The target is large ribosomal subunit protein uL29 from Pseudomonadota.

Target sequence: MVDKNVSELDSPGLKAELLELRKEQFNLRMQRSTGQLANPSRFKAVRRQIARIKTRMVDINRTAS

Starting antibody Fv, numbered sequentially along each chain: VH: QVQLVQSGAEVKKPGASVKVSCKGSGYTFTDYFMHWVRQAPGQRLEWIGEIYPVDGKTKYNQKFKGRVTLTVDISASTAYMELSSLRSEDTAVYYCARTYGSHILDIWGQGTLVTVSS VL: DVVMTQSPLSLPVTPGEPASISCRSSQSLVGFFVYKPLNWYLQKPGQSPQLLIYGVSNRASGVPDRFSGSGSGTDFTLKISRVEAEDVGVYYCMQSSERPRTFGQGTKVEIK

Structure prediction before any mutation:
């Protein structure tokens, strides 16, 4: 799920997926701060996917302009 | 308010081409993928392909072997599907459908009957 | 291609009774966080298909709460808690995990 190609999402889909990934990122930050983070690679994967979504949104805005 | 309006029914001979239009209104045309789906008489729905209007990029069902072309006219908020080298088995109702999030077909056109007969 | 298999293909129901439609995929469906790649559509007689359930279990706008979806992996279910006359038509599941996007055979729900 986290590594699925973001080019499959339209503009509303990118915004909605970003929101869900931000929620997951917040949960993982809380787990890390309390010493409960069982899977650090999950944290990195969420961060990478957020970055990919942001890049795709910029690319779409450049093409639309 | 949001709607997709398709062009009228077509009768074609085998070997001809057909171009079906789909005009979107009540929404930002470039925000959403447009899909095309057909339904032959008594058969299940069959996905033809998708196009993202903002950049014109397409994905096709390979079953159609390059016979289908999807295009958009952003200024007219209209999508087009052209199917060439028509066969009798291409007789179907052709739908356009807008997607939300690439794969949720939330708004459908009224359908366009294409009849292929000799 | 991912094959979607529905059962039953014909479902006569008495008004007010429940109905259940099964949809099985030939492989597990993998999607995004927000968009699970399994949707349900209803095609009423003489009409275009309409979105009923998206992301396995989310009702589309205006869809009554007597409709519910569930499932995971390869097995998915649409339930109607009390069938009404307006519910007649053909129900399709659709996967969007892989291209081409594929539909089930359809389940014809009739009042009898």
């Amino acid at each position: 799920m986290v590594d699925k190609n973001v080019s499959e999402l339209d503009s509303p889909g990118l915004k909605a997926e970003l929101l869900e990934l931000r929620k997951e990122q917040f949960n993982l930050r809380m787990q890390r701060s309390t010493g409960q983070l069982a899977n650090p690679s999950r944290f990195k994967a969420v961060r990478r996917q957020i970055a990919r979504i942001k890049t795709r949104m910029v690319d779409i805005n450049r093409t639309a302009s | 308010q949001v709607q997709l309006v398709q062009s009228g029914a077509e009768v074609k001979k085998p070997g001809a081409s057909v171009k079906v239009s789909c005009k979107g209104s009540g929404y930002t045309f470039t925000d959403y993928f447009m899909h095309w789906v057909r339904q032959a008489p008594g058969q299940r729905l069959e996905w033809i392909g998708e196009i993202y209007p903002v950049d014109g990029k397409t994905k096709y069902n390979q079953k159609f072997k390059g016979r289908v072309t999807l295009t958009v006219d952003i200024s007219a908020s209209t999508a087009y599907m052209e199917l060439s080298s028509l066969r009798s088995e291409d007789t179907a109702v052709y739908y356009c459908a807008r997607t939300y999030g690439s794969h949720i077909l939330d708004i459908w056109g009224q359908g366009t009957l294409v009849t292929v007969s000799s | 291609d991912v094959v979607m298999t529905q059962s039953p293909l014909s479902l006569p129901v008495t008004p007010g009774e429940p109905a259940s439609i099964s949809c099985r995929s030939s492989q597990s469906l993998v999607g995004f966080f927000v968009y699970k790649p399994l949707n349900w559509y209803l095609q009423k007689p003489g009409q275009s298909p309409q979105l009923l359930i998206y992301g396995v279990s989310n009702r589309a706008s205006g869809v009554p709460d007597r409709f519910s979806g569930s499932g995971s992996g390869t097995d998915f279910t649409l339930k109607i808690s009390r069938v009404e006359a307006e519910d007649v038509g053909v129900y399709y599941c659709m996967q969007s995990s892989e291209r081409p996007r594929t539909f089930g055979q359809g389940t014809k729900v009739e009042i009898k």

All structures and outcomes described here are computational predictions, and none has been confirmed by experiment.

The first variant combines H:F33N with L:G31V and ranks far worse than the starting design, which remains the template (H: and L: mark the antibody's heavy and light chains; target residues have no prefix). In the template, H:F33 lies against E8, L9 and D10, while L:G31 only grazes M1 and K4. The variant cannot be placed reliably on the target, so loss of the aromatic ring is only one possible cause.

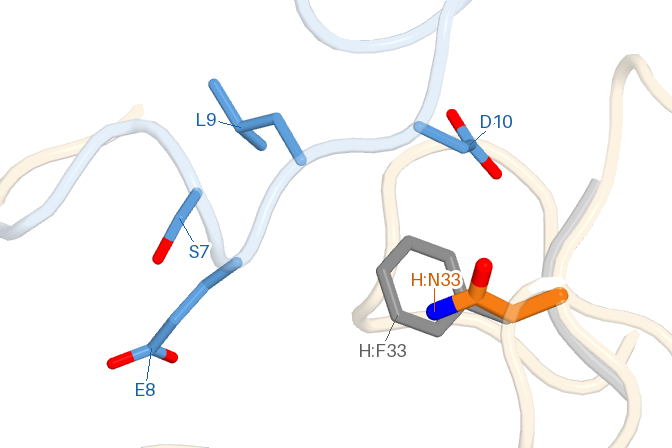
H:F33N is overlaid on the template's pose near S7, E8, L9 and D10, with the old side chain gray, the new one orange and target residues blue. Here and below, any dashes link polar atoms that lie close in one sampled model; the text counts only contacts that most of the models share.

With H:T99Y, the modelled interface deteriorates. Threonine brushes D10, and tyrosine makes only marginal contact with E8 and D10. Although L:V30 gains a backbone hydrogen bond to K4, the ring seems to add bulk without finding a useful partner.

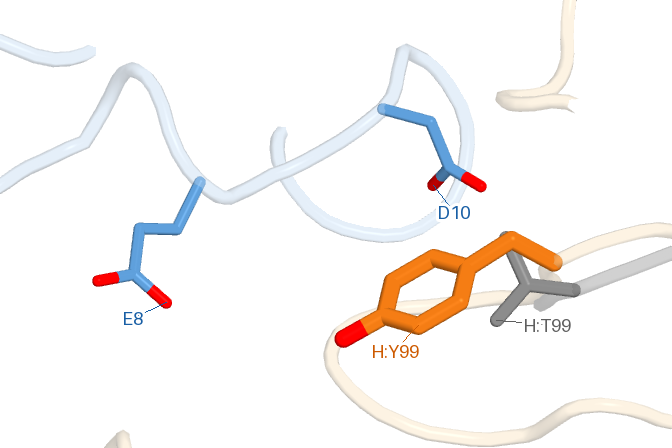
H:T99Y is shown with target residues E8 and D10.

A smaller substitution at the same position, H:T99N, ranks about level with the template and is not retained. Asparagine hydrogen-bonds to D10, H:D31 gains packing against S11 and H:H103 meets E8, but L:V34 loses its packing against E17. A compact polar residue appears to be tolerated beside the aspartate.

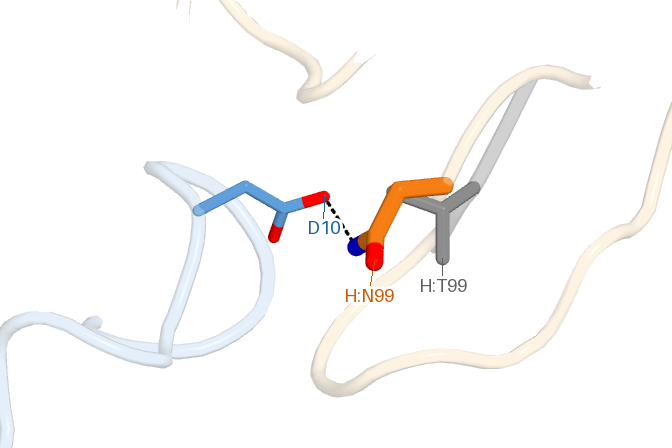
H:T99N is shown with target residue D10.

The pair H:Y100P and L:V34Y is predicted to impair binding. Proline gives up the tyrosine's close fit against P12. L:Y34 reaches E20, L21 and E24 and hydrogen-bonds to E24, but lacks the valine's contacts with A16 and E17, and its neighbours L:F32 and L:F33 also lose some packing. Either change could account for the decline.

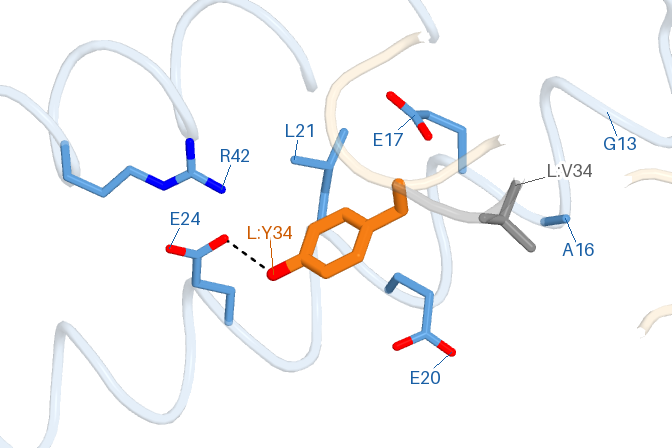
L:V34Y is shown with target residues including A16, E17, E20, L21 and E24.

Introducing H:F33M with H:Y100K leaves the ranking essentially unchanged, and the template stands. Methionine keeps only the packing against E8, lysine leaves P12 and just skims D10, and H:S102 gains contact with L9. Neither aromatic ring therefore seems indispensable, at least in this combination.

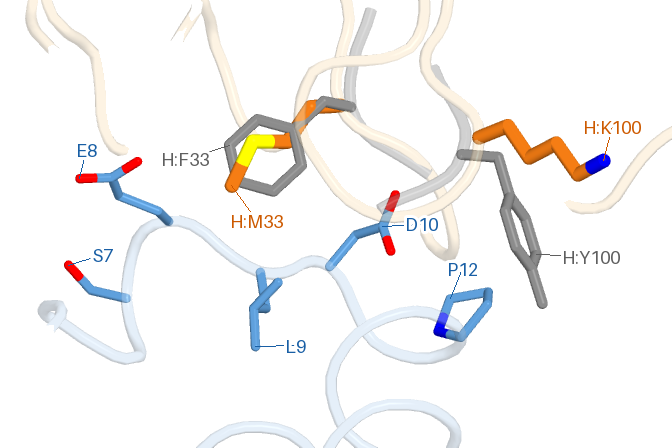
H:F33M and H:Y100K are shown with target residues S7, E8, L9, D10 and P12.

The modelled interface improves with H:G101L, which becomes the template. Glycine, in the third heavy-chain binding loop, offers a backbone hydrogen bond to D10, whereas leucine rests against P12. D10 is now held by new hydrogen bonds from H:S102 and the backbone of H:F33, and H:S102 also packs against L9. The gain plausibly comes from covering the nonpolar proline ring while the neighbouring residues settle around the target's L9–D10 loop.

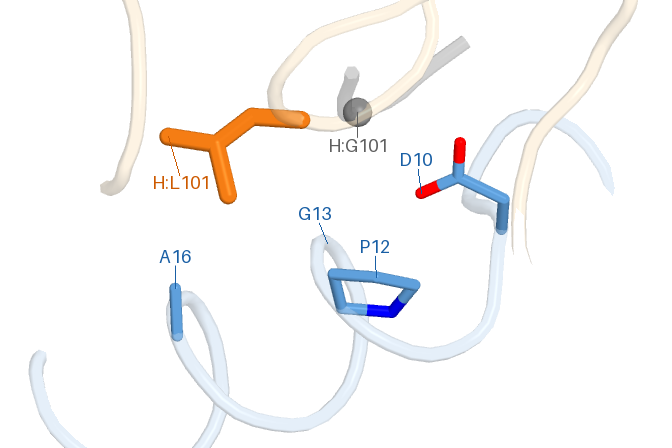
H:G101L is shown with target residues D10, P12, G13 and A16.

A variant carrying H:Y52H and H:V54A ranks worse than this new template. Tyrosine spans D10 and I60 and hydrogen-bonds to the S11 backbone; histidine instead bonds to the backbone of S7. Alanine keeps I60 and adds a backbone hydrogen bond to T63, but no longer reaches A64. The bond from H:F33 to D10 also disappears. Reduced nonpolar cover of the helix bearing I60 is a likely cost, though the two changes cannot be separated.

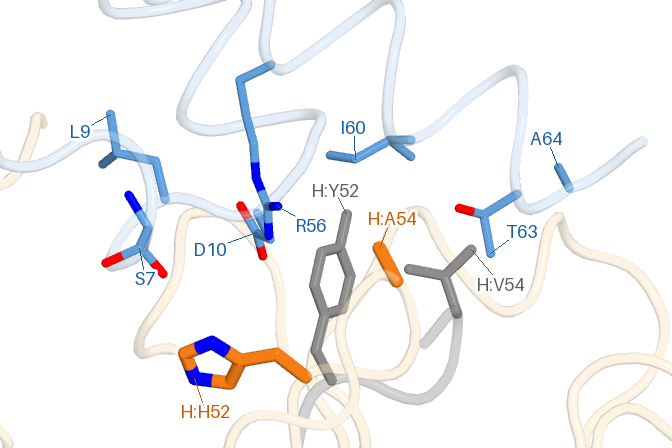
H:Y52H and H:V54A are shown with target residues including S7, D10, I60, T63 and A64.

Together, H:D31Y and L:V34I are predicted to impair binding. Where the aspartate only skirts D10, S11 and P12, tyrosine packs against S11 and I60 and forms hydrogen bonds with N61 and the S11 backbone. Isoleucine retains A16 but loses E17, while H:F33 loses its bond to D10 and H:Y52 its hold on D10 and S11. The new contacts apparently fail to repay the loss of established ones.

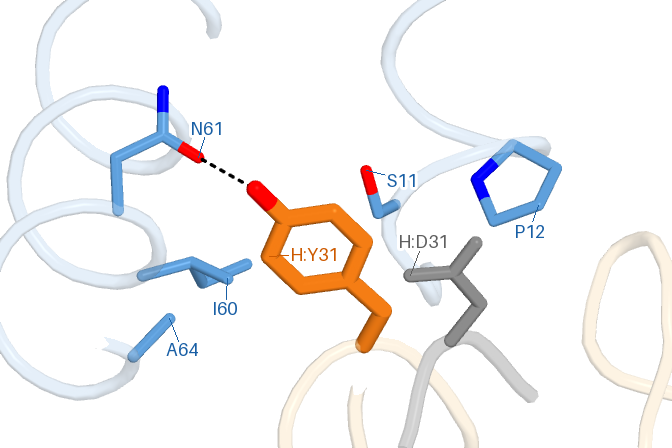
H:D31Y is shown with target residues S11, P12, I60, N61 and A64.

When L:G31S accompanies L:R101A, the modelled interface deteriorates sharply. The glycine makes little contact, but the arginine forms a salt bridge with E8 that alanine cannot supply. Losing this charge pair is a reasonable explanation, although the variant yields no dependable structure against which to check it.

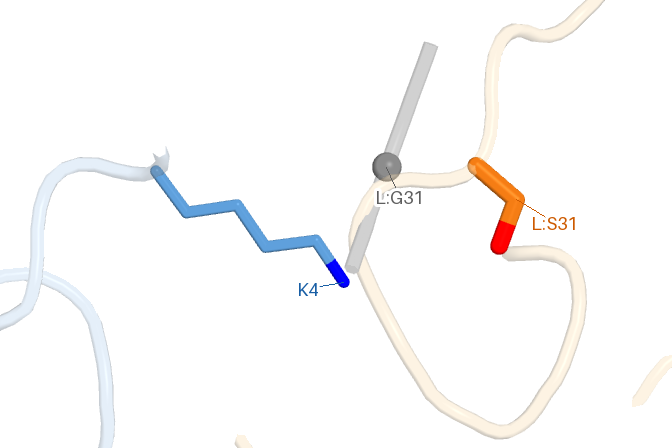
L:G31S is shown with target residue K4.

The single change H:S102N ranks far worse. In the template, serine sits against L9 and hydrogen-bonds to both the backbone and the side chain of D10. No reliable binding arrangement emerges with asparagine. Since both residues are polar, the result suggests that this site depends on the small size and hydroxyl geometry of serine.

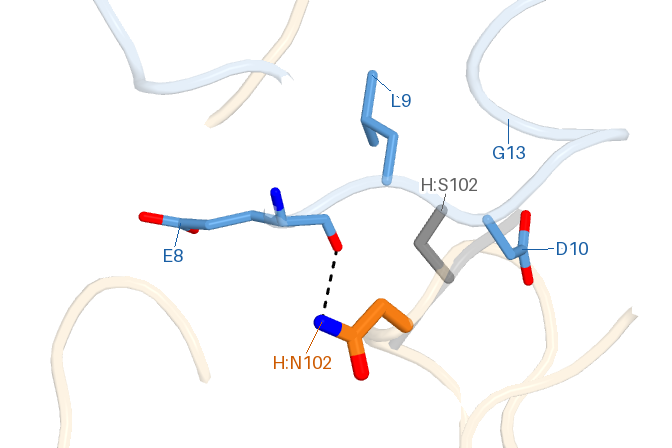
H:S102N is shown with target residues E8, L9, D10 and G13.

Combining H:Y52K with L:R101N is predicted to impair binding severely. Lysine trades the tyrosine's contacts with D10, S11 and I60 for a hydrogen bond to the S7 backbone and a salt bridge with E8. Asparagine loses the arginine's bridge to E8 and finds no stable partner. H:K59 also pairs with E8, so supplying positive charge from other positions seems insufficient to replace the original arrangement.

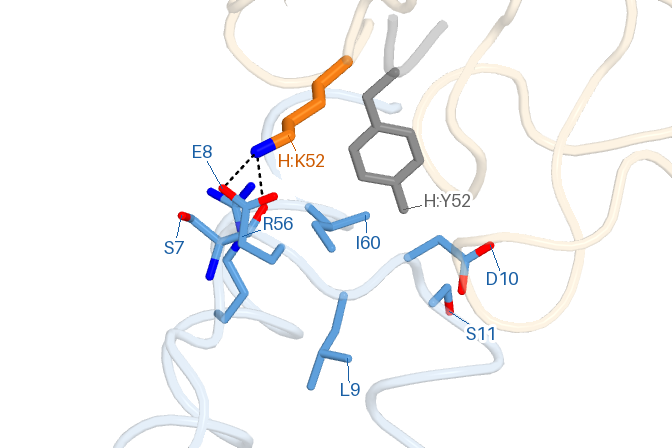
H:Y52K is shown with target residues including S7, E8, D10, S11 and I60.

On its own, H:V54S makes the modelled interface deteriorate markedly. Valine fits against I60 and A64, whereas serine makes only glancing contact there. The H:F33 bond to D10 and the packing of L:Y35 against L9 are lost as well. This hydrophobic patch probably needs a nonpolar partner, which may also steady more distant contacts.

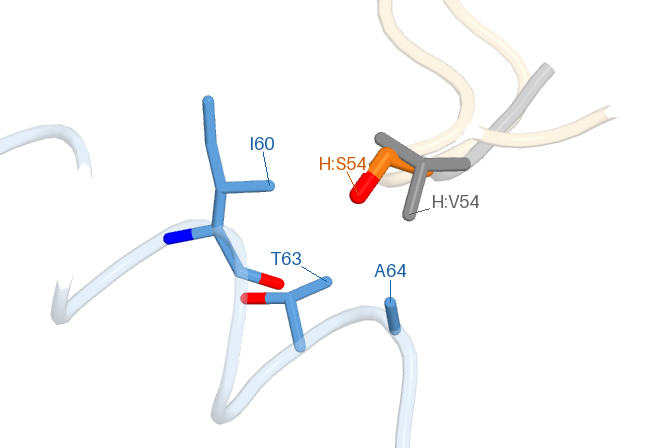
H:V54S is shown with target residues I60, T63 and A64.

The variant with H:L101V and L:F32R ranks better, and both changes pass into the template. Valine keeps the contact with P12 and adds G13. Arginine only brushes E17, giving up the phenylalanine's packing against K4, E8, L9 and E17. Its neighbour L:F33 gains E8 while losing E20, L21 and a backbone bond to E17. Meanwhile H:D31 packs against S11, and H:K59 forms a salt bridge with E8. A closer fit from E8 to G13 may outweigh the light-chain losses, but neither change can be credited alone.

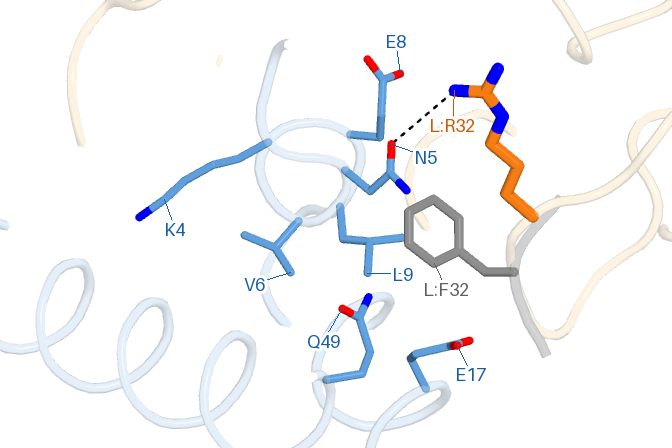
L:F32R is shown with target residues including K4, E8, L9 and E17.

Against this template, H:F33K with H:S102Y ranks far worse. Lysine stays on D10 and bonds to the E8 backbone, but lacks the ring's packing against E8 and L9. Tyrosine keeps L9 and extends to A16 and E17, abandoning the serine's hydrogen bonds to D10. The H:K59 salt bridge is also lost. The result is consistent with a need for serine at H:102, although the lysine may contribute.

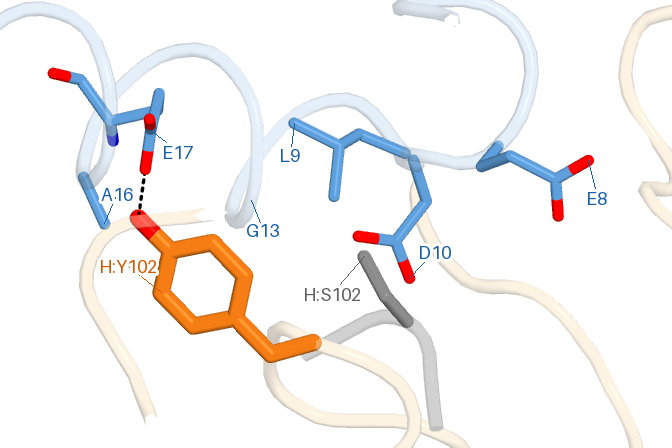
H:S102Y is shown with target residues including L9, D10, A16 and E17.

Pairing H:D31Y with H:T99H is predicted to impair binding greatly. In the template, H:D31 lies against S11 and shares a backbone hydrogen bond with it, and H:T99 now bonds to D10. The variant's placement is too uncertain for its contacts to be read. Crowding by a ring at H:99 would fit the earlier tyrosine result, but remains conjecture.

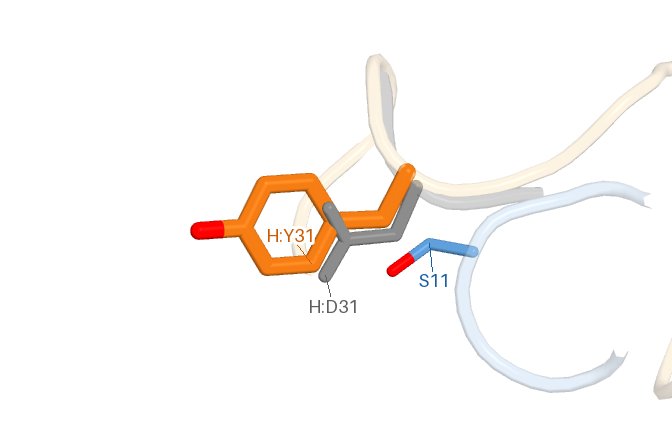
H:D31Y is overlaid on the template's pose beside target residue S11.

With H:V54K and H:V101F, the modelled interface deteriorates, and the template is kept. Lysine still lies against I60 and A64 but loses the valine's contact with T63. Phenylalanine covers A16 in addition to P12 and G13, while the salt bridge between H:K59 and E8 disappears. A charge beside the hydrophobic patch or excess bulk at H:101 could be responsible.

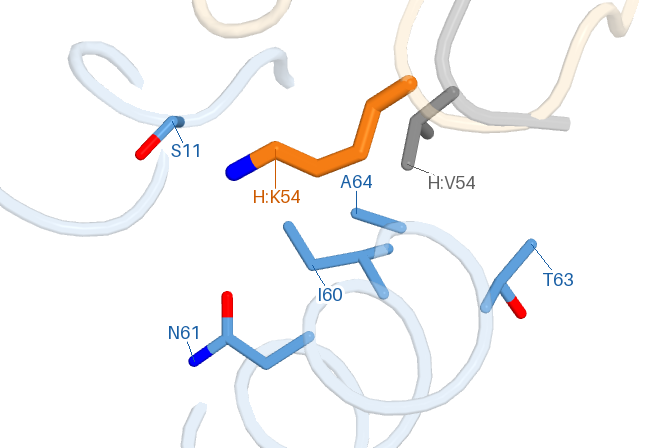
H:V54K is shown with target residues S11, I60, N61, T63 and A64.

The best design overall thus carries H:G101V, reached by way of leucine, and L:F32R. It ranks far better than the starting antibody, and its interface is predicted with moderate confidence.

Final sequence: VH: QVQLVQSGAEVKKPGASVKVSCKGSGYTFTDYFMHWVRQAPGQRLEWIGEIYPVDGKTKYNQKFKGRVTLTVDISASTAYMELSSLRSEDTAVYYCARTYVSHILDIWGQGTLVTVSS VL: DVVMTQSPLSLPVTPGEPASISCRSSQSLVGRFVYKPLNWYLQKPGQSPQLLIYGVSNRASGVPDRFSGSGSGTDFTLKISRVEAEDVGVYYCMQSSERPRTFGQGTKVEIK

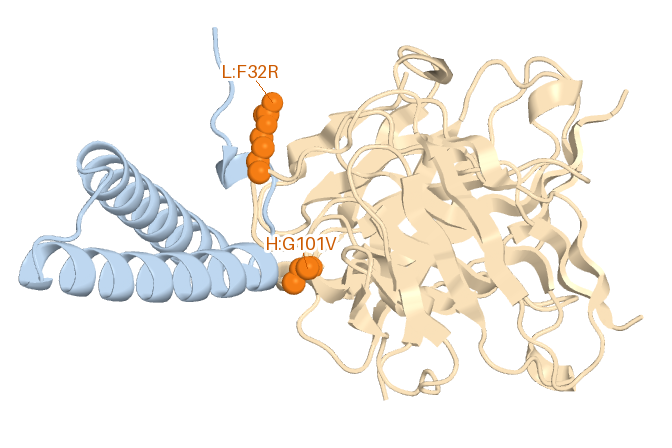
The final complex is shown with the target pale blue, the binder pale orange and the side chains that differ from the start as orange spheres.

The predictions favor a binder that closely grips the target from E8 to G13. D10 is best met by small hydrogen-bonding residues, serine at H:102 and threonine or asparagine at H:99, with H:F33 packed alongside. P12 favors an aliphatic side chain at H:101, where leucine helps by itself and valine features in a further improvement. On the helix bearing I60 and A64, the preferred partner is the nonpolar valine at H:54, flanked by H:Y52, which bridges to D10, and H:D55, which pairs with R56. E8 is surrounded by the positive charges of H:K59, L:R99 and L:R101, while L:F33 and L:V34 supply nonpolar contact from E8 and L9 to E20.

The clearest changes to avoid are a larger residue at H:102, a small polar one at H:54 and a bulky ring at H:99. Replacing H:Y52 or L:R101, or placing tyrosine at H:31, also appears unfavorable, although that evidence comes only from paired changes. In these models, new contacts elsewhere do not make up for a loosened hold on D10 and the hydrophobic patch around I60.